The binder covers a patch of a bacterial MaoC-like domain-containing protein where the exposed edge of a β-strand runs beside a largely nonpolar surface of helices and loops.

Target sequence: MPSTTYSVGEVFTKTFEFNAQNVKQFAALAGDYSPLHHDEEFARNSRFGGLIVSGTHYSALMMGMVGSYLTERGTGLGLEFNFQFRRAVLANDQVTADWVIKKIEPASKLGGDLISLHGELRNSTGELCVMAESKSLVMPSERI

The starting design is a 63-residue minibinder: MDELESLYKAMYKAFSKYAKENGLSMKMSARKDDDDTVSISIIFRFNDDDDDDFSAFAFNPFS

Predicted complex (target, then binder):
Amino acid sequence: MPSTTYSVGEVFTKTFEFNAQNVKQFAALAGDYSPLHHDEEFARNSRFGGLIVSGTHYSALMMGMVGSYLTERGTGLGLEFNFQFRRAVLANDQVTADWVIKKIEPASKLGGDLISLHGELRNSTGELCVMAESKSLVMPSERI
Amino acid sequence: MDELESLYKAMYKAFSKYAKENGLSMKMSARKDDDDTVSISIIFRFNDDDDDDFSAFAFNPFS
């Protein structure tokens, strides 16, 4: 069976917009009840000066990008993720996340390839908010 | 450290569900560096490898 075709250096990018409503809704769904994501008065009086996006929110968006991209050409399974949360994202901001494929390793024992990716999420002024690494197994969809 | 604890608990719950649905074991850890950078690491393994060292993943490093 041929391996799924990906290349080192492939980049995929997506932009996400936040507002107070979607930030509160996602944090509640994720079970992150910190008042920094829910209580506008509390957050206004914090060092952040306003509501901030839950780390669950933008990490889920970044992982979703990997899952969606890798399942276009095969069956993908996320095996490792590392997130470095370096800067808060304000709930009225826009972010751009990108992933680049850094390494592809055959994993014949597992029936596919291991794909290592580096990801970065930046706010609307270009500041790095999240740095990420991930590793996923990709198997051919018609593997029999 | 209530913000990191909140984030860790929420991510742990979601990833535990993912691991269970896919027949995987999970290892998750978190730390906060001196510059306030928070690092969270999640590792999944196939259960058919008979790997007994995953018992530590139920440990909450912030309790």
């Amino acid at each position: 069976m041929p391996s799924t075709t990906y290349s080192v250096g492939e980049v995929f990018t997506k932009t996400f917009e936040f507002n107070a409503q979607n930030v509160k809704q996602f944090a509640a769904l994720a079970g992150d009840y910190s008042p920094l994501h829910h209580d506008e008065e509390f957050a206004r009086n914090s060092r952040f000066g306003g509501l901030i996006v839950s780390g669950t929110h933008y990490s889920a968006l970044m992982m979703g990008m990997v899952g969606s991209y890798l399942t276009e050409r095969g069956t993908g399974l996320g095996l490792e993720f590392n997130f470095q949360f370096r800067r808060a994202v304000l709930a009225n901001d826009q972010v751009t996340a990108d992933w680049v494929i850094k390494k592809i390793e055959p994993a014949s024992k597992l029936g596919g390839d291991l794909i290592s990716l580096h990801g970065e999420l930046r706010n609307s002024t270009g500041e790095l908010c999240v740095m990420a690494e991930s590793k996923s197994l990709v198997m051919p969809s018609e593997r029999i | 450290m209530d913000e990191l604890e909140s984030l860790y608990k929420a991510m742990y719950k979601a990833f535990s569900k993912y691991a269970k649905e896919n027949g995987l074991s999970m290892k998750m850890s978190a730390r906060k560096d001196d510059d306030d950078t928070v690092s969270i690491s999640i590792i999944f393994r196939f259960n058919d490898d008979d790997d007994d060292d995953f018992s530590a993943f139920a440990f909450n490093p912030f309790s």

Its first helix lies across the patch, and its second strand pairs with the target's strand from Leu79 to Phe85. Every structure and effect here is computed, with modelled interfaces compared against one another and nothing measured. Each candidate carries mutations in the binder and is judged against the parent, the best design so far.

What does Ser6→Val/Phe46→Met do to the starting design?

Prediction: The pair is expected to reduce affinity. Valine cannot make the serine's hydrogen bond to target Asp32. On the second strand, Phe46 rests against target Leu77, Leu79, Leu110 and Leu137, whereas methionine only grazes Leu77. Either loss could be responsible, and the parent stays.

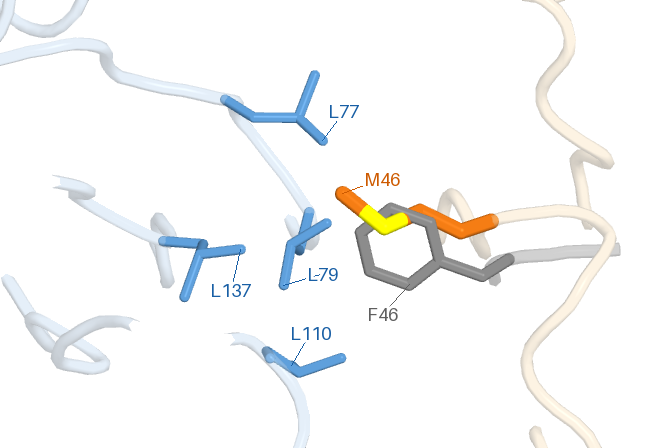
Phe46→Met beside target Leu77, Leu79, Leu110 and Leu137, with the old side chain gray, the new one orange and target residues blue. Dashes in these pictures mark polar contacts in a single prediction; the text counts only contacts that most of the models share.

How does the second strand respond to Ile42→Lys?

Prediction: This is expected to be a much weaker binder, with no reliable placement on the target. Ile42 pairs backbones with target Phe81 and nestles against Phe81 and Phe83. A charge is probably costly among those rings.

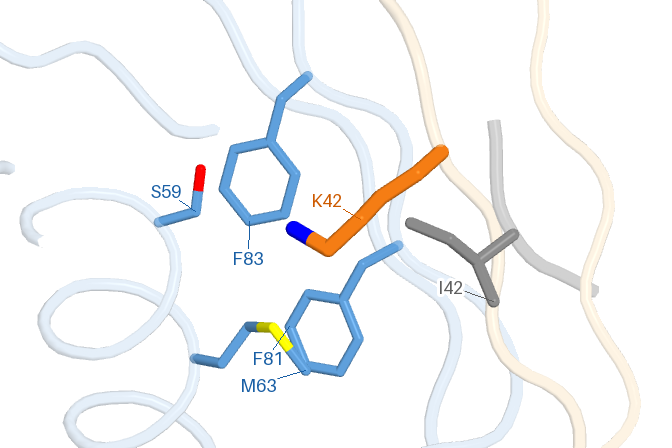
Ile42→Lys near target Ser59, Met63, Phe81 and Phe83.

What about Ser39→Thr, on the same strand?

Prediction: The predicted effect is positive, and this becomes the parent. Serine brushes target Phe83 and Gln84, and threonine adds only a light touch on Asn82. The contacts explain little, but β-branched residues favor strands, so threonine may steady the pairing.

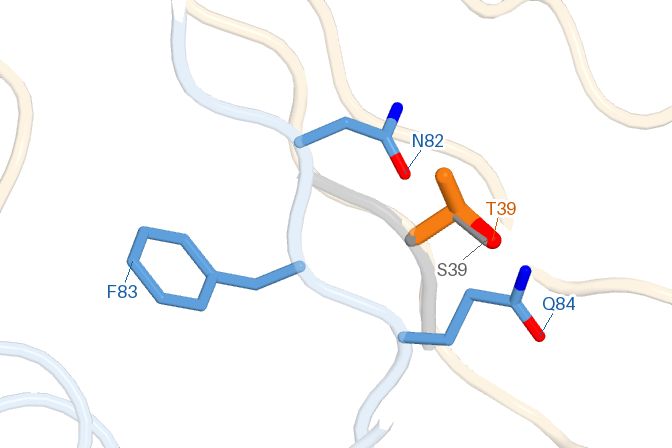
Ser39→Thr beside target Asn82, Phe83 and Gln84.

What follows from Ile40→Phe/Phe44→Tyr?

Prediction: Binding is predicted to weaken sharply, so neither is kept. Both strand positions retain their backbone hydrogen bonds, and their side chains still meet target Phe85 and Leu79, respectively. The contacts do not explain the drop; the added ring or hydroxyl may fit poorly.

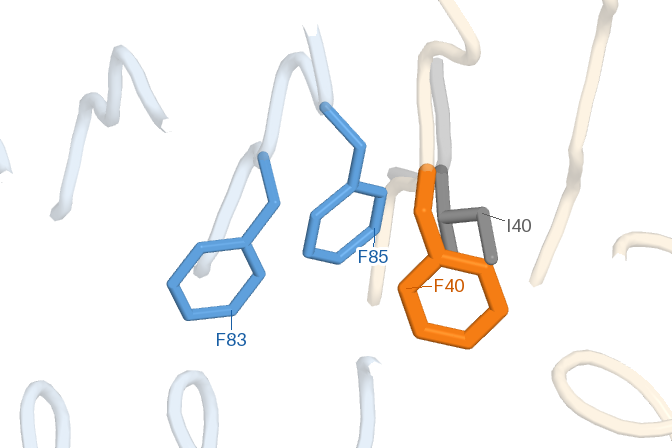
Ile40→Phe with target Phe83 and Phe85.

Turning to the helix, how does Glu3→Leu/Leu7→Glu fare?

Prediction: It is expected to hurt, and the parent stands. Leu7 lies against target Gly55, Thr56 and Phe85. Glutamate there finds hydrogen bonds, including one to target His37, but sits near the like charge of Asp32. The binder shifts, and position 3 moves from target Leu36 to Phe85. Charge in a nonpolar site is a plausible cause, though untested alone.

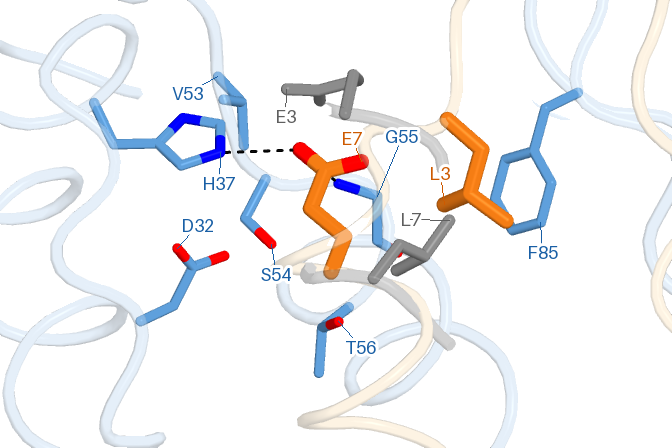
Leu7→Glu and Glu3→Leu around target Asp32, His37, Gly55, Thr56 and Phe85.

What happens with Tyr18→Phe, which removes a hydroxyl from the helix?

Prediction: The predicted effect is strongly negative, and the model can no longer settle on a bound position. Tyr18 hydrogen-bonds to the backbone of target Gly78, which the phenylalanine ring cannot do. That bond appears to be an anchor, and tyrosine stays.

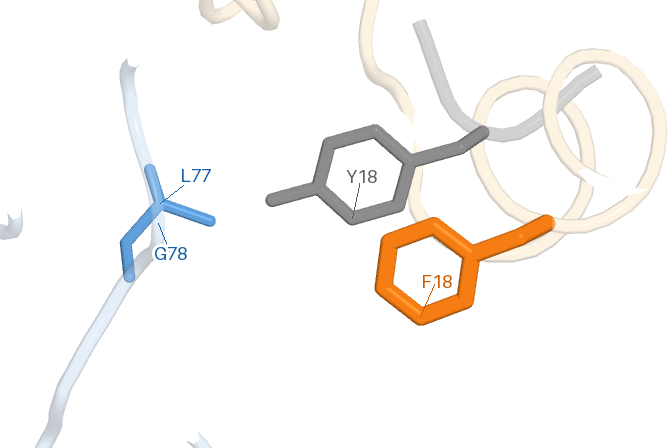
Tyr18→Phe next to target Leu77 and Gly78.

And Leu7→Phe, a larger nonpolar side chain?

Prediction: This mutation is expected to reduce affinity and is dropped. The ring meets the same target residues as leucine, Gly55, Thr56 and Phe85, while binder Thr37 loses its packing with target Arg86. Together with the glutamate result, this suggests that the site suits a medium aliphatic residue.

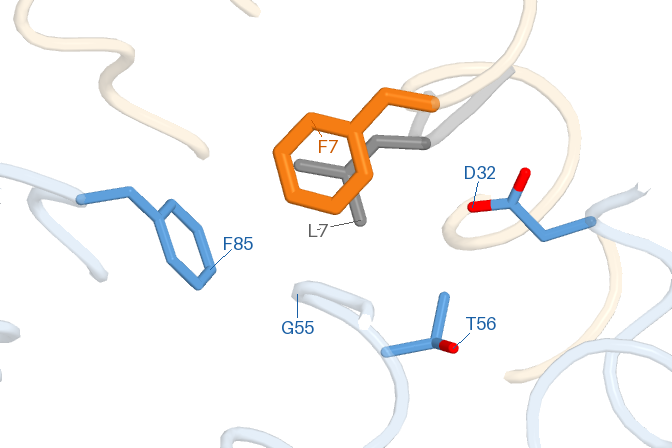
Leu7→Phe among target Asp32, Gly55, Thr56 and Phe85.

What comes of Ala14→Val/Ser41→Asn?

Prediction: The candidate is expected to be a stronger binder and becomes the parent. On the helix, Ala14 has no steady target contact, but valine reaches Ala30 and Thr56, and binder Ala10 now meets both too. On the strand, asparagine gives up the serine's hydrogen bond to target Asn82. Fuller helix packing is the likelier source of the gain, although the mutations are not separated.

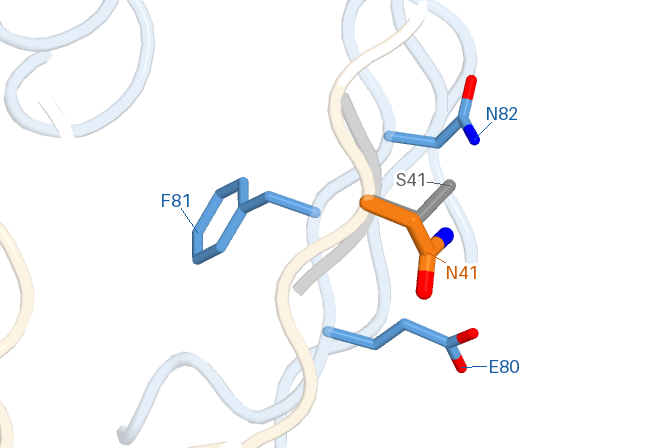
Ser41→Asn opposite target Glu80, Phe81 and Asn82.

How does Thr37→Lys/Phe46→Leu, at opposite ends of the second strand, compare?

Prediction: The pair is predicted to weaken binding and is set aside. Lysine makes fuller contact with target Gln84 and Arg86 than threonine does, but brings a positive charge close to that arginine. Leucine keeps only target Leu77 from the leucine cluster that Phe46 spans. Repulsion and lost packing may both contribute.

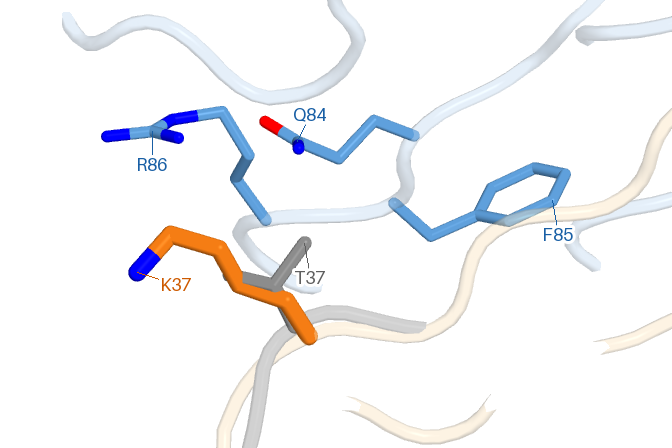
Thr37→Lys alongside target Gln84, Phe85 and Arg86.

What is the effect of Glu3→Ile/Ile40→Asn?

Prediction: It is expected to hurt, leaving the parent in place. Isoleucine at position 3 still touches target Leu36 but forfeits the salt bridge that Glu3 now makes with Arg47. Asn40 preserves the backbone pairing with target Phe83, yet sets a polar amide against Phe85, probably a poorer match than isoleucine.

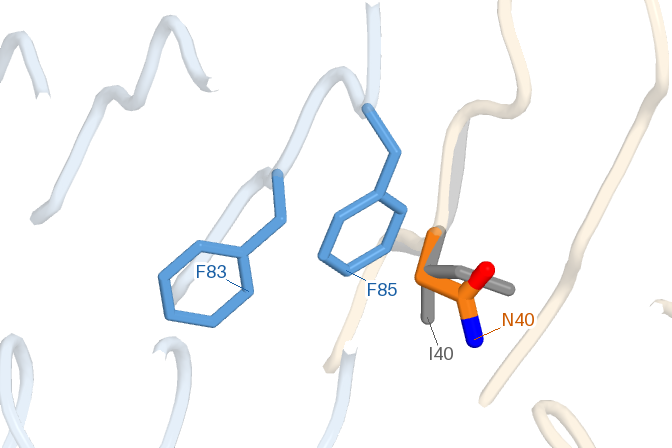
Ile40→Asn facing target Phe83 and Phe85.

What about the strand neighbors, Ile42→Leu/Ile43→Lys?

Prediction: Affinity is expected to stay about the same, so the parent is retained. Leucine keeps the backbone pairing and the contact with target Phe83, and also touches Phe81. Lys43 lies against target Glu80 as isoleucine does, without forming a salt bridge. Position 42 seems to accept another aliphatic shape.

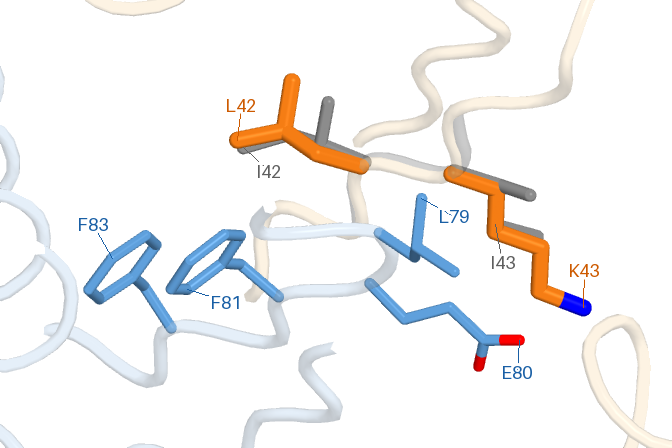
Ile42→Leu and Ile43→Lys along target Leu79, Glu80, Phe81 and Phe83.

Where does Asn41→Glu/Ile43→Pro lead?

Prediction: The predicted effect is negative, and both are discarded. Glutamate makes closer contact with target Asn82, but proline only skims Leu79 and Glu80, and binder Phe44 loses touch with target Phe81. Proline lacks a backbone NH and may distort the strand, though the glutamate could share the blame.

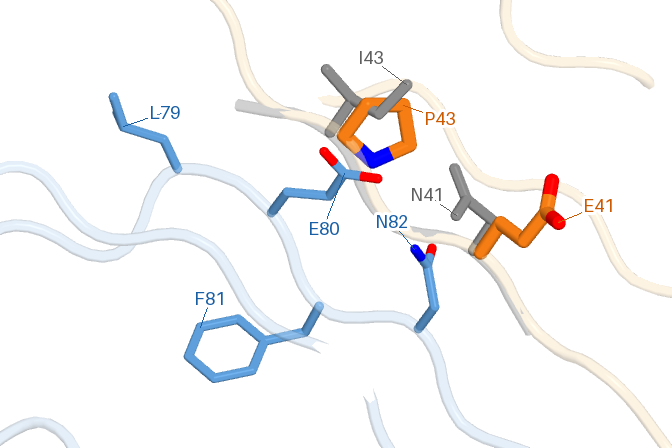
Asn41→Glu and Ile43→Pro across from target Leu79, Glu80, Phe81 and Asn82.

How does the interface take Ala10→Ser/Thr37→Ile?

Prediction: These mutations are expected to enhance affinity, giving a new parent. Serine preserves the alanine's contacts with target Ala30, Asp32 and Thr56 and adds a hydrogen bond to Thr56. Isoleucine rests against target Arg86, which threonine only grazes, without the charge that lysine brought. Either or both may supply the gain.

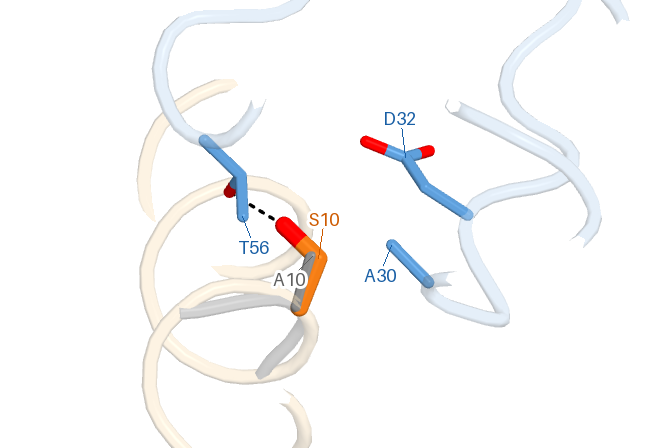
Ala10→Ser with target Ala30, Asp32 and Thr56.

What do we get from Lys13→Arg/Leu24→Phe?

Prediction: This is expected to be a weaker binder and is not carried forward. On the helix, Lys13 leans on target Ala30, while arginine merely brushes Ala30 and Gly31. On the first strand, phenylalanine keeps the leucine's contact with target Leu77. Binder Ser10, Met11 and Tyr18 all lose some packing, suggesting that the helix sits less snugly.

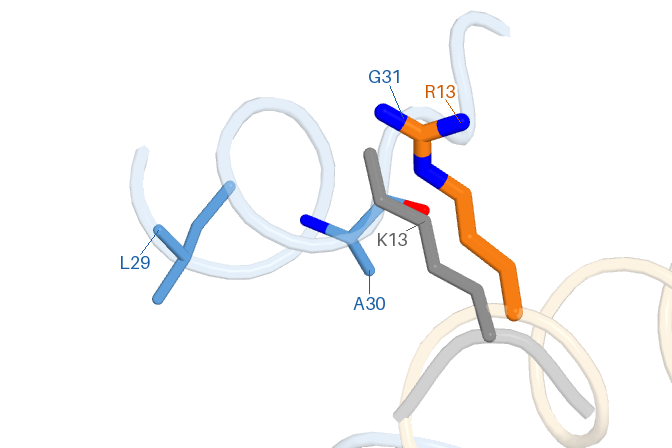
Lys13→Arg near target Leu29, Ala30 and Gly31.

What does Ser16→Gly do within the helix?

Prediction: The predicted effect is neutral, and the parent is unchanged. Neither residue makes steady contact with the target. Binder Lys13 gains a hydrogen bond to the backbone of target Leu29, with no evident net benefit.

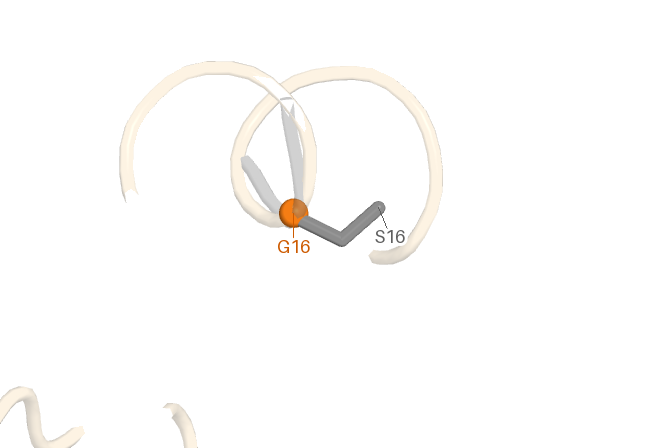
Ser16→Gly, with no target residue close enough to be drawn.

How about Asn22→Ser/Leu24→Arg?

Prediction: Little change in affinity is expected, so the parent remains. Serine loses the asparagine's contact with target Leu77. Arginine maintains the leucine's contact with Leu77 and adds a hydrogen bond to the Gly78 backbone, while binder Tyr18 and Phe46 lose some packing. Gains and losses may cancel.

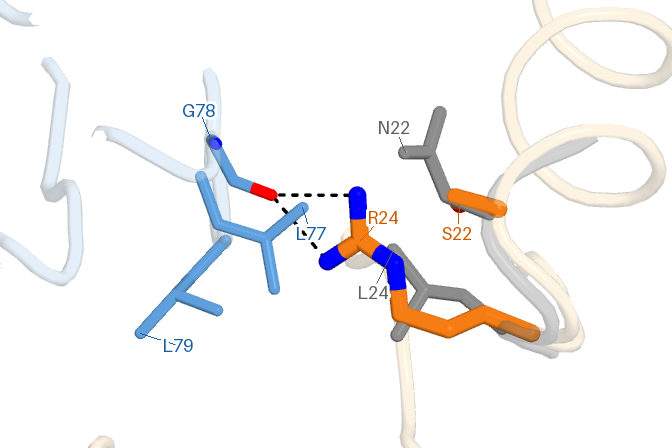
Leu24→Arg and Asn22→Ser by target Leu77, Gly78 and Leu79.

What happens when Phe15→Tyr adds a hydroxyl to the helix?

Prediction: The mutation is predicted to weaken binding, and phenylalanine stays. Phe15 sits against target Ser59, Ala60 and Met63. Tyrosine keeps Met63 and hydrogen-bonds to Ser59 and the Ala60 backbone, but binder Tyr18 loses its packing with target Met63 and Gly78. The new bonds apparently do not repay the disturbed fit.

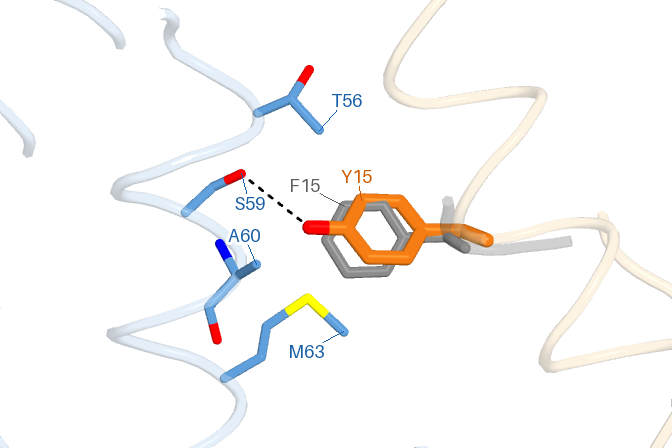
Phe15→Tyr among target Thr56, Ser59, Ala60 and Met63.

What results from Leu24→Phe/Phe44→Leu?

Prediction: Affinity is expected to fall steeply, and the pair is rejected. Phe44 contacts target Met63, Leu79 and Phe81, whereas leucine retains only the backbone pairing with Leu79. Phe24 no longer reaches target Leu77, and the helix loses packing at Ser10, Phe15 and Tyr18. The missing ring probably matters, but Leu24→Phe also appears in an earlier unfavorable pair.

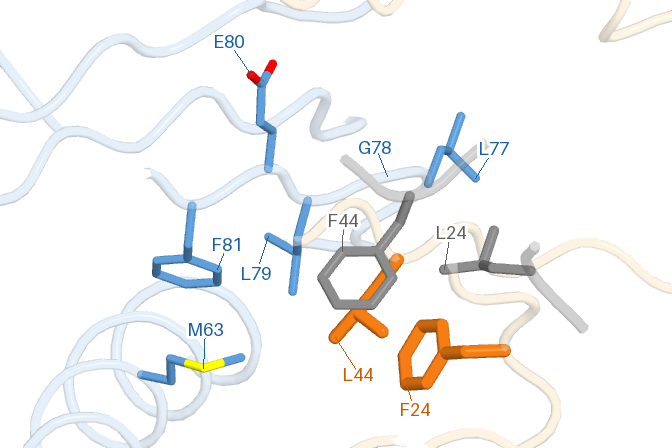
Phe44→Leu and Leu24→Phe with target Met63 and the stretch from Leu77 to Phe81.

The best design carries Ala10→Ser/Ala14→Val/Thr37→Ile/Ser39→Thr/Ser41→Asn. Its interface is modelled with confidence, and it is expected to be a much stronger binder than the start.

Final sequence: MDELESLYKSMYKVFSKYAKENGLSMKMSARKDDDDIVTINIIFRFNDDDDDDFSAFAFNPFS

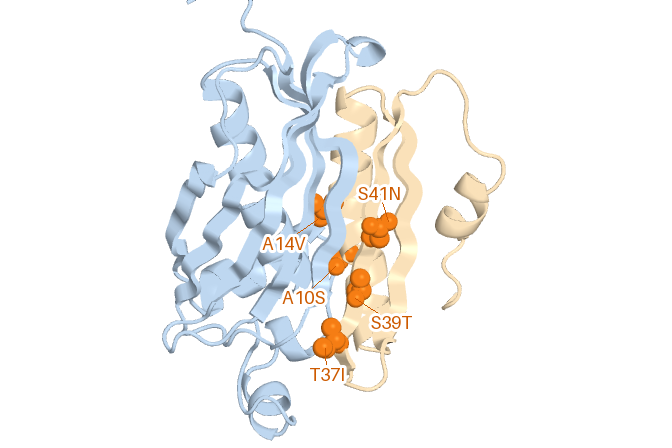
The whole final complex, with the target pale blue, the binder pale orange and side chains that differ from the start as orange spheres.

For this target, the predictions favor a binder strand whose positions 38, 40, 42 and 44 pair with the target backbone from Phe85 to Leu79. They favor aliphatic side chains at 38, 40 and 42 against the target's phenylalanines, threonine at 39, and phenylalanine at 44 and 46 over the leucine-rich end. On the binder helix, they favor Leu7, an unsubstituted ring at Phe15, and especially the Tyr18 hydroxyl that reaches target Gly78. Binder Ser10 and Val14 near target Thr56, and Ile37 against target Arg86, are also favored, though each is tested only in a pair.

The predictions argue most clearly against lysine at binder position 42, a ring at 7, adding a hydroxyl at 15 and removing one at 18. Paired mutations also caution against charge at 7 or 37, proline at 43, replacing Ile40, Phe44 or Phe46, and giving up the salt bridge from binder Glu3 to target Arg47.